Researcher: The target is a Nudix hydrolase domain-containing protein: MPPPARTRTAKSGLAATIHLCTGILRRADTLLLVQSDYPGEAQALWTLPGGRQQPDETIAEAVAREFLEETSLHVRVGQLAYVSESLDDQADLHVVNFTFHVQARDDAAPRPADAAVREARFVPVAEAADLLQADVLLIPVTAALSQAGNCGYFFFRNSDIAVPFFGRG

The starting binder is: MLKPYEEVIKEIKERGLKSEDLTREQAKEFFLKLKELTKKELGISEKEAIKFINKNFAFFFYLYAYFGR

Backbone model:
């Protein structure tokens, strides 16, 4: 029996929510980042390892899978570090991103295993701010690394940070 | 405010494309267009235009970091 041709028709104008699942892996004072090709420039885009949640997996399972695919590391997924939500009204984009603290299961060196990933490297935390150029990543990661202690919620609308936390000034 | 961004998004929609479904080749085309328009609008270098885009337009960041396969 074919599935019904249901249109949630974005007649509503609402884009489907995309769930991103990413991880913070530290070794001492370094942070694991991955680099992807970025058009029109020699500068590379550095990000946390991660990707879109797939059907039939939890968000924690997606983090573990993405670390294996992007860095060749087997990880244990720990506590939630932060949630970030992004809306872009013009592009009709809605992203909810869950970032977990993770630990590597061994001391293996990271190695790219996904064609879209050029490099996987532990970089000094002190240098990460220069590499994580997008505010939707830089602001929450910086807060998570500062030992502020709280699992934060960050909301961005049209690339501007809007309401950072409930119960926080 | 950012007329270059509005123009690029308008073009994506006029071509009947969904932002989340762009191929890497399409995303490259639109990013490069945004870069050139931003350079002109703000009167800045190519390097500064790329930094401005990376900082201010999460859409292209998500596309390249996590979506474009």
């Amino acid at each position: 029996m074919p599935p019904p041709a249901r249109t949630r028709t974005a007649k509503s104008g609402l884009a489907a929510t995309i769930h991103l699942c990413t991880g913070i892996l530290r070794r001492a004072d370094t942070l694991l980042l991955v680099q992807s090709d970025y058009p029109g420039e020699a500068q590379a885009l550095w990000t946390l390892p991660g990707g879109r949640q797939q059907p039939d997996e939890t968000i924690a399972e997606a983090v573990a899978r993405e670390f294996l695919e992007e860095t060749s590391l087997h990880v244990r997924v720990g506590q939630l570090a932060y949630v970030s939500e992004s809306l872009d009204d013009q592009a009709d984009l809605h992203v909810v991103n869950f970032t977990f603290h993770v630990q590597a299961r061994d001391d293996a060196a990271p190695r790219p295993a996904d064609a879209a990933v050029r490099e996987a490297r532990f970089v000094p935390v002190a240098e990460a701010a220069d590499l994580l150029q997008a505010d939707v990543l830089l602001i929450p990661v910086t807060a998570a690394l500062s030992q502020a202690g709280n699992c934060g919620y960050f909301f961005f609308r049209n690339s501007d940070i809007a309401v950072p936390f409930f119960g926080r000034g | 405010m950012l007329k270059p961004y509005e123009e690029v998004i308008k073009e994506i929609k006029e071509r009947g494309l969904k932002s989340e479904d762009l191929t890497r080749e399409q995303a490259k085309e639109f990013f490069l267009k945004l870069k050139e328009l931003t350079k002109k609008e703000l009167g800045i270098s190519e390097k500064e235009a790329i930094k401005f885009i990376n900082k201010n337009f999460a859409f292209f960041f998500y596309l390249y970091a996590y979506f474009g396969r």

Modeller: All structures and binding outcomes here are computer predictions, not measurements.

Researcher: The first variant puts aspartate in place of the binder's Glu46 and isoleucine in place of Phe67. Glu46 sits near the target's like-charged Glu41, while Phe67 touches target Ile18, Leu20, Arg52 and Leu93. What happens?

Modeller: Computed binding goes up, and both changes carry forward. Asp46 remains near Glu41, and Ile67 keeps only Ile18, but binder Glu20, Arg24 and Phe59 gain contacts. A smaller residue at 67 may let the binder settle differently, though neither change is isolated.

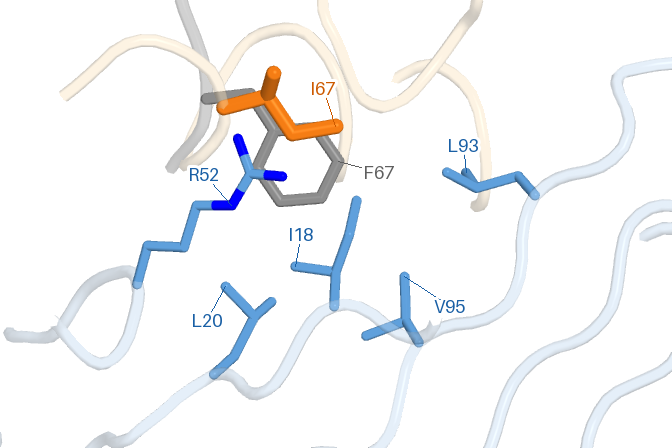
Isoleucine (orange) in place of Phe67 (gray), with target Ile18, Leu20, Arg52 and Leu93 (blue). Throughout, dashed lines are the polar contacts of just the one model drawn; a bond that most other predictions lack is treated as absent in the text.

Researcher: What about phenylalanine in place of Asn56, asparagine in place of Phe57 and phenylalanine in place of Tyr64? Asn56 makes a backbone hydrogen bond with target Ser159, which Phe57 grazes. Tyr64 hydrogen-bonds to target Asp37's backbone and touches Tyr38, Pro39 and Leu45.

Modeller: A predicted gain makes this the best design so far. Phe56 and Asn57 only brush the target, and Phe64 keeps just Tyr38 and Pro39. Binder Lys55 gains a backbone hydrogen bond with target Asp135, which may help, but no single change can take credit.

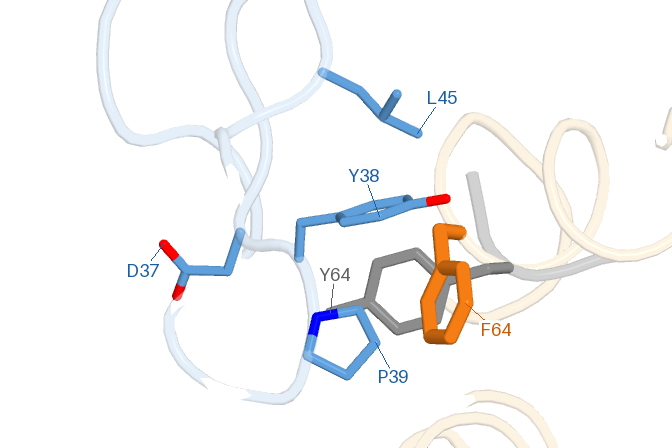
Phenylalanine in place of Tyr64, with target Asp37, Tyr38, Pro39 and Leu45.

Researcher: Next come serine in place of Phe56, phenylalanine in place of Tyr62 and glutamine in place of Tyr66. In the binder's fourth helix, Tyr62 lies against target Leu20, Val95 and Val136 and hydrogen-bonds to Ser86. Tyr66 meets target Leu20, Thr22 and Gly50 and hydrogen-bonds to Leu48's backbone.

Modeller: Predicted binding is weaker. The binder shifts, Phe62 has no lasting contact, and Ser56 and Gln66 scarcely reach the target. The tyrosines probably help hold the helix in position.

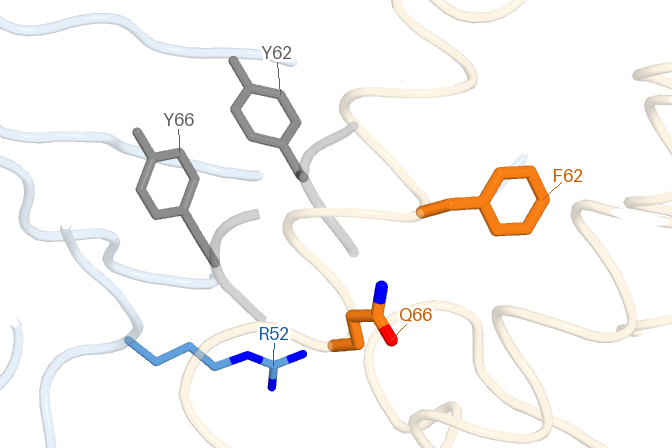
Glutamine in place of Tyr66 and phenylalanine in place of Tyr62, with target Arg52 and the old binder overlaid on the new pose.

Researcher: And glutamine alone in place of Tyr62, the partner of target Ser86?

Modeller: That is expected to reduce affinity. Gln62 still bonds to Ser86 and touches target Leu20 and Val136, but loses Val95. The hydrogen bond apparently cannot make up for the ring's broad nonpolar surface.

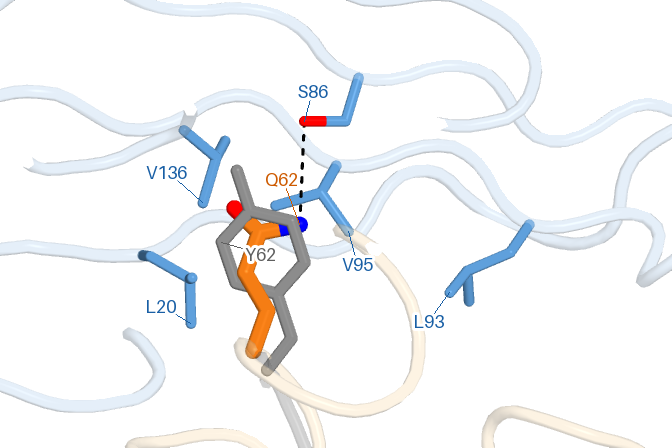
Glutamine in place of Tyr62, with target Leu20, Ser86, Val95 and Val136.

Researcher: Suppose asparagine goes in place of that same Tyr62, with alanine in place of Glu6, which skims target Gln90?

Modeller: Computed binding goes down. Ala6 still skims Gln90, while Asn62 hardly reaches target Leu20, Ser86 and Val95. Asparagine is probably too short and polar for this site.

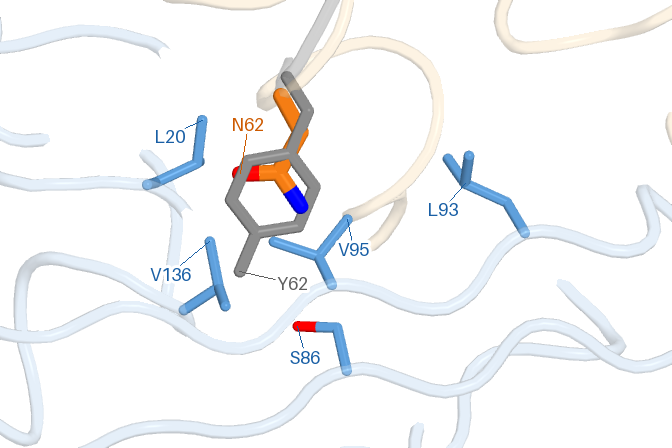
Asparagine in place of Tyr62, with target Leu20, Ser86 and Val95.

Researcher: What about leucine in place of Tyr66, which spans target Leu20, Thr22, Gly50 and Leu48?

Modeller: The predicted loss is large. Leu66 retains only Leu20. Hydrophobicity alone seems insufficient without tyrosine's reach and its hydroxyl bond to the target backbone.

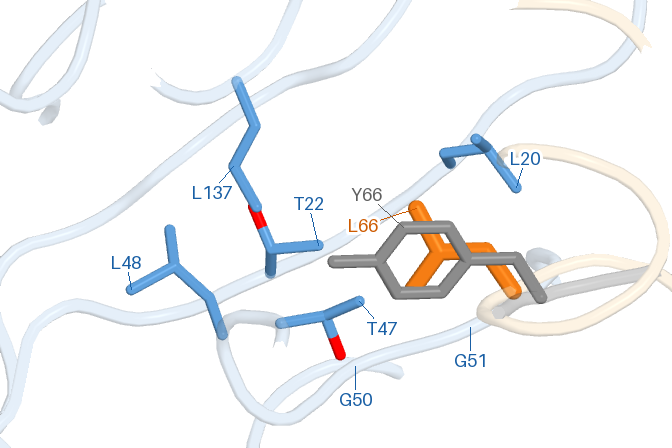
Leucine in place of Tyr66, with target Leu20, Thr22, Leu48 and Gly50.

Researcher: Another variant has isoleucine in place of the lightly engaged Phe56, and glutamine in place of both Tyr62 and Tyr66, which share target Leu20.

Modeller: It is far inferior by the score. Gln62 bonds to target Ser86, Gln66 touches Leu20, and Ile56 makes a backbone hydrogen bond with target Ser159. Binder Arg69 gains hydrogen bonds too, but these polar contacts seem a poor exchange for the rings.

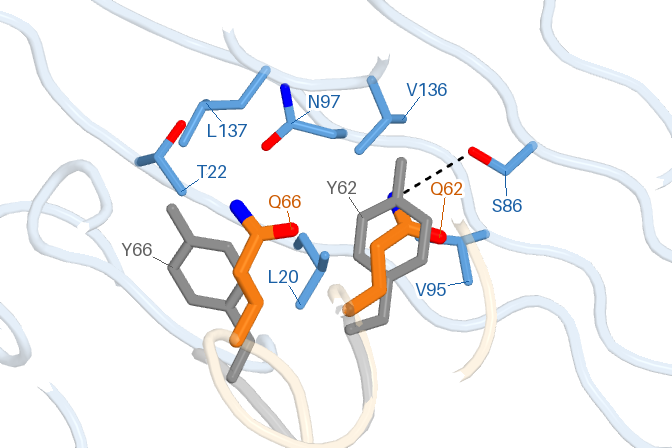
Glutamine in place of Tyr62 and Tyr66, with target Leu20, Thr22, Ser86 and Val136.

Researcher: How about serine in place of Glu6, beside target Gln90, and asparagine in place of Ser19, a loop residue bonded to target Ala91's backbone?

Modeller: Computed binding is about level, so neither is kept. Ser6 hydrogen-bonds to Gln90, and Asn19 preserves the Ala91 bond while adding packing. Such polar gains may only repay the cost of displacing water.

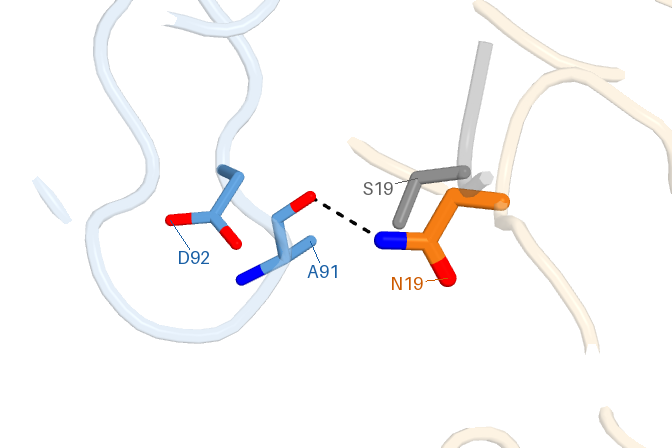
Asparagine in place of Ser19, with target Ala91 and Asp92.

Researcher: Now take tyrosine in place of Met1, which has no stable contact, and leucine in place of Phe56, which brushes target Asp135, Ser159 and Ile161.

Modeller: The pair gives a predicted loss. Tyr1 hydrogen-bonds to target Asp88 and touches Gln90 and Asn158, and Leu56 makes a backbone bond with Ser159. Binder Asn54 loses its hydrogen bond to target Gln133, but the contacts offer no clear explanation.

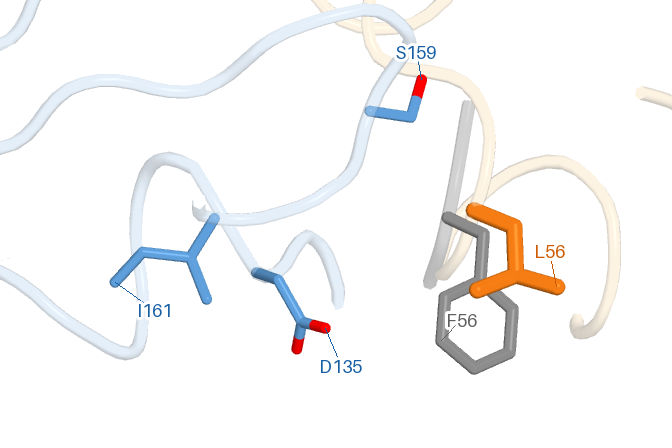
Leucine in place of Phe56, with target Asp135, Ser159 and Ile161.

Researcher: What of leucine in place of Tyr5, tyrosine in place of Phe56 and proline in place of Arg69? Tyr5 hydrogen-bonds to target Asp88 and rests against Gln90. Arg69 forms a salt bridge with target Glu70 and touches Ala116.

Modeller: Together they are expected to reduce affinity. Tyr56 makes a backbone bond with target Ser159, but Leu5 only grazes Asp88 and Pro69 holds no contact. Losing the polar links at either end of the binder could be responsible.

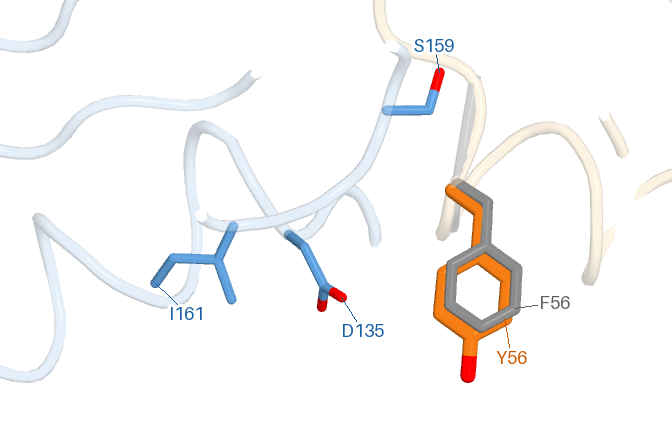
Tyrosine in place of Phe56, with target Asp135, Ser159 and Ile161.

Researcher: Consider lysine in place of Phe31, histidine in place of Asn54 and methionine in place of Tyr66. Phe31 covers target Tyr38 and Pro39, Asn54 hydrogen-bonds to target Tyr38 and Gln133, and Tyr66 to target Leu48.

Modeller: Predicted binding is weaker. Lys31 pairs with target Glu41, His54 touches target Leu45, and Met66 meets target Leu20, Thr22 and Thr47. These probably fail to replace the lost ring packing and hydrogen bonds, though the effects cannot be separated.

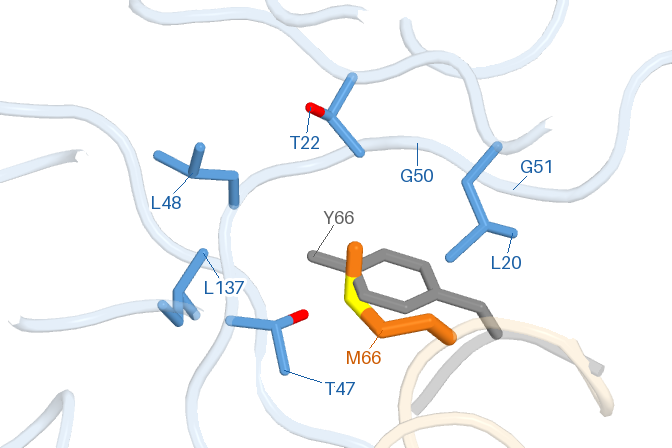
Methionine in place of Tyr66, with target Leu20, Thr22, Thr47 and Leu48.

Researcher: And tyrosine in place of Leu63, a fourth-helix residue with no persistent target contact?

Modeller: This variant is superior by the score and becomes the best design so far. Tyr63 has no persistent contact either, so the interface does not explain the result. An effect on the binder's own fold is possible.

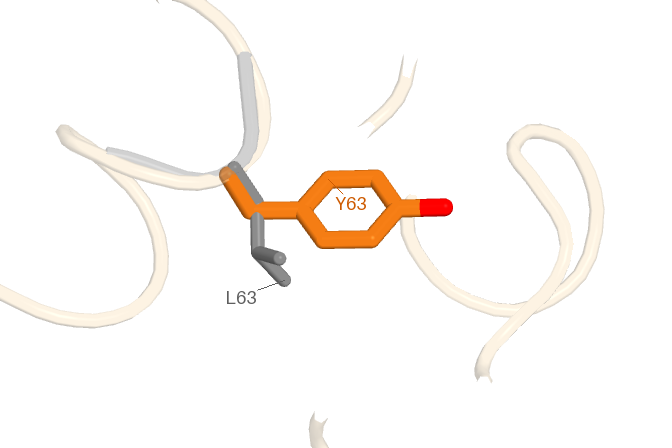
Tyrosine in place of Leu63, with no target residue close enough to draw.

Researcher: Next are alanine in place of Lys55 and glutamine in place of both Phe56 and Phe59. Lys55 holds target Asp135 through a salt bridge and backbone bond, Phe56 is peripheral, and Phe59 rests on target Ala91 and Leu93.

Modeller: Computed binding drops sharply, and the binder moves. Ala55 disengages, Gln56 meets target Ile161, and Gln59 meets target Ser86, Asp88 and Asn158. Binder Tyr62 loses its Ser86 bond. Removing the charge pair and nonpolar packing together may unseat the helix.

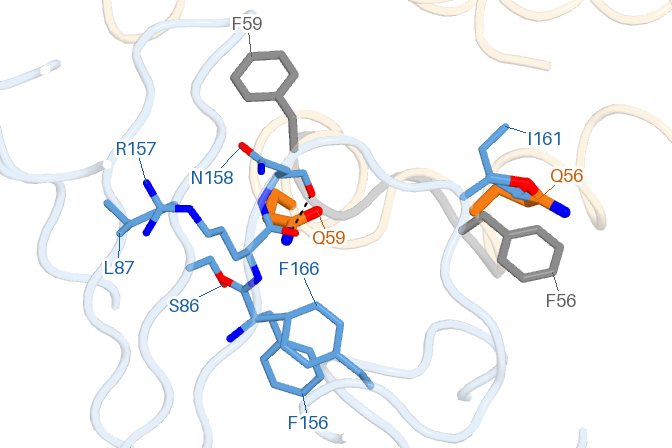
Glutamine in place of Phe56 and Phe59, with target Ser86, Asn158 and Ile161 and the old binder overlaid on the new pose.

Researcher: What about phenylalanine in place of Glu20, arginine in place of Asn57 and proline in place of Ala65? The old contacts are all faint: Glu20 with target Ala15 and Asp92, Asn57 with target Ser159, and Ala65 with target Ser36 and Thr47.

Modeller: A large predicted loss follows. Phe20 reaches target Ile18 and Leu93, Arg57 target Ser159, and Pro65 target Ser36 and Tyr38. But the binder repositions, and its Phe59 leaves target Ala91 and Leu93. Proline, lacking a backbone amide hydrogen, may distort the fourth helix, although the other changes could contribute.

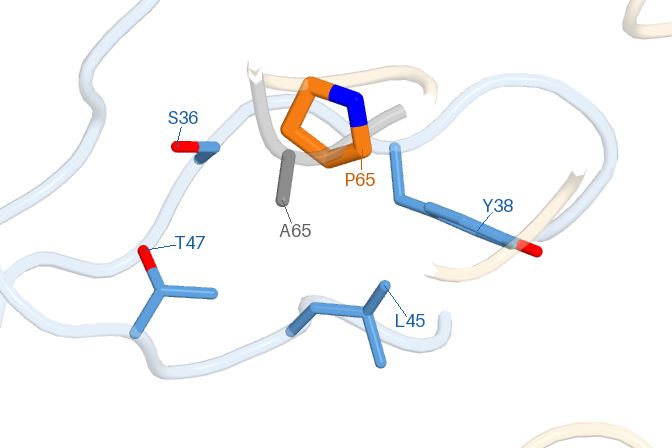
Proline in place of Ala65, with target Ser36, Tyr38, Leu45 and Thr47.

Researcher: How does isoleucine fare in place of Tyr66, the partner of target Leu48's backbone?

Modeller: Predicted binding is much weaker. Ile66 touches target Leu20 and Gly51 but loses Thr22, Gly50 and the Leu48 bond. As with leucine, a short aliphatic chain seems unable to span this site.

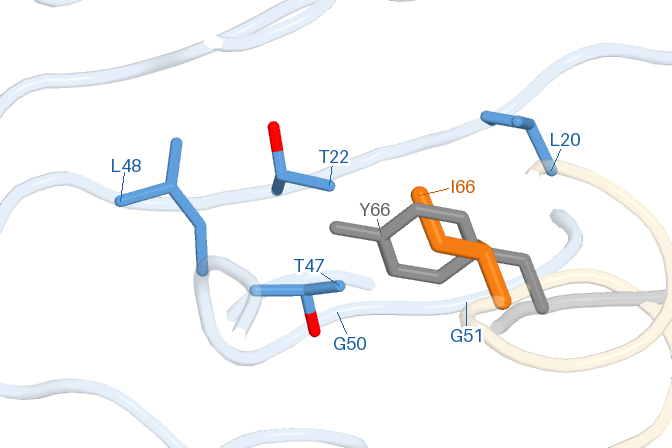
Isoleucine in place of Tyr66, with target Leu20, Thr22, Leu48 and Gly51.

Researcher: And isoleucine alone in place of Phe56, which now skims target Asp135, Ser159 and Asp160?

Modeller: Computed binding is essentially unchanged, so Phe56 stays. Ile56 adds a backbone bond with Ser159. This tolerance suggests that the glutamines at 62 and 66 caused the loss in the earlier variant containing Ile56.

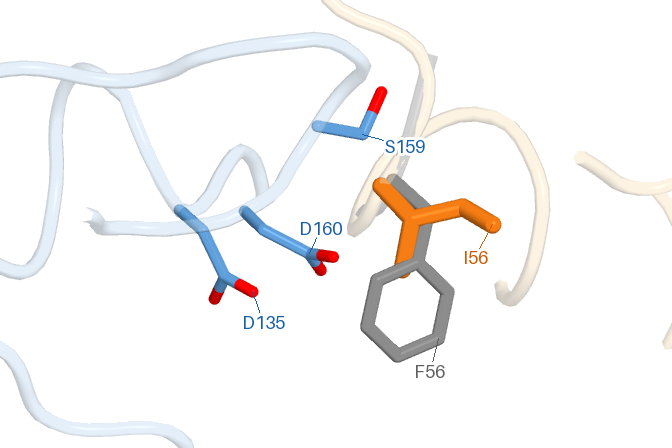
Isoleucine in place of Phe56, with target Asp135, Ser159 and Asp160.

Researcher: What does tyrosine do in place of Phe59, against target Ala91 and Leu93?

Modeller: Expected affinity holds steady, and the change is not kept. Tyr59 has the same partners, so the ring probably does the work and the hydroxyl adds little.

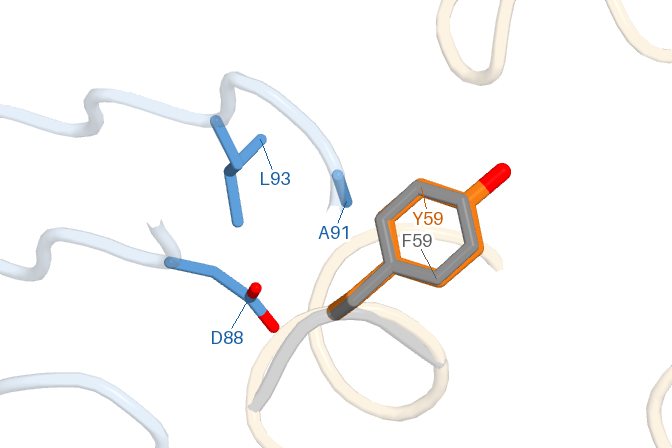
Tyrosine in place of Phe59, with target Asp88, Ala91 and Leu93.

Researcher: Suppose glutamate goes in place of Tyr5, which engages target Asp88 and Gln90 from the first helix?

Modeller: Computed binding goes down. Glu5 makes no lasting contact. It gives up the ring and hydroxyl, as leucine did, and Asp88 may also repel its negative charge.

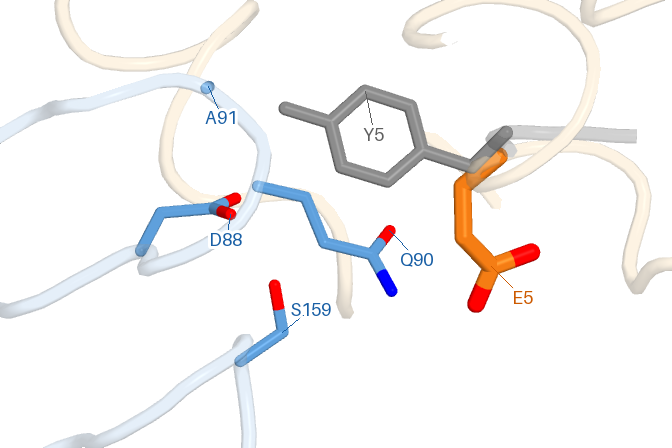
Glutamate in place of Tyr5, with target Asp88 and Gln90.

Researcher: And methionine in place of Ile67, which touches target Ile18?

Modeller: Predicted binding is about the same, so Ile67 stays. Met67 reaches target Leu93 as well, but extra contact here seems to add little, consistent with the earlier replacement of phenylalanine.

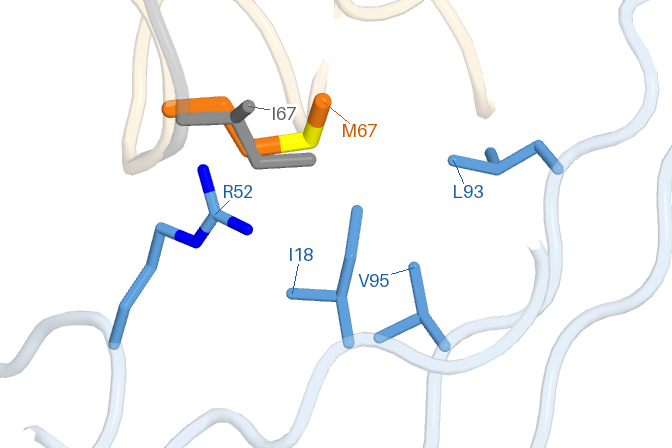
Methionine in place of Ile67, with target Ile18, Arg52, Leu93 and Val95.

Researcher: Which design is best overall?

Modeller: The one carrying Asp46, Phe56, Asn57, Tyr63, Phe64 and Ile67, whose predicted binding is far stronger than the starting binder's: MLKPYEEVIKEIKERGLKSEDLTREQAKEFFLKLKELTKKELGISDKEAIKFINKFNAFFFYYFAYIGR

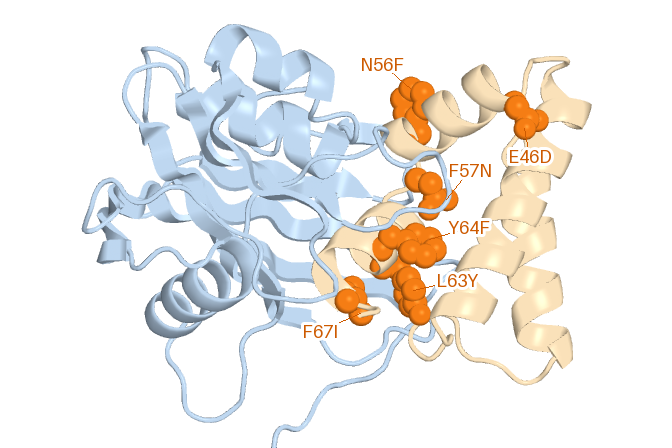
The final complex, with the target pale blue, the binder pale orange and the changed side chains as orange spheres.

Researcher: What does this target want from a binder?

Modeller: The predictions favor a helix presenting tyrosines at 62 and 66. Their rings share target Leu20 while their hydroxyls reach target Ser86 and the Leu48 backbone. Alongside them, binder Phe61 covers target Leu45, Val136 and Leu137, though it is never varied, and either phenylalanine or tyrosine suits position 59.

Around that core, the favored design keeps Tyr5 against target Asp88. With support only from combined changes, it also keeps Phe31 and Phe64 on target Tyr38 and Pro39, Asn54 bonded to target Tyr38 and Gln133, Lys55 paired with target Asp135, and Arg69 with target Glu70 and Asp114. Positions 56 and 67 accept more than one nonpolar side chain, and tyrosine is preferred to leucine at 63 for reasons the contacts leave open.

The predictions argue against smaller side chains at 62 or 66, an acid at 5 and, less certainly, proline within the fourth helix. New peripheral contacts do not appear to compensate for losing the central tyrosines.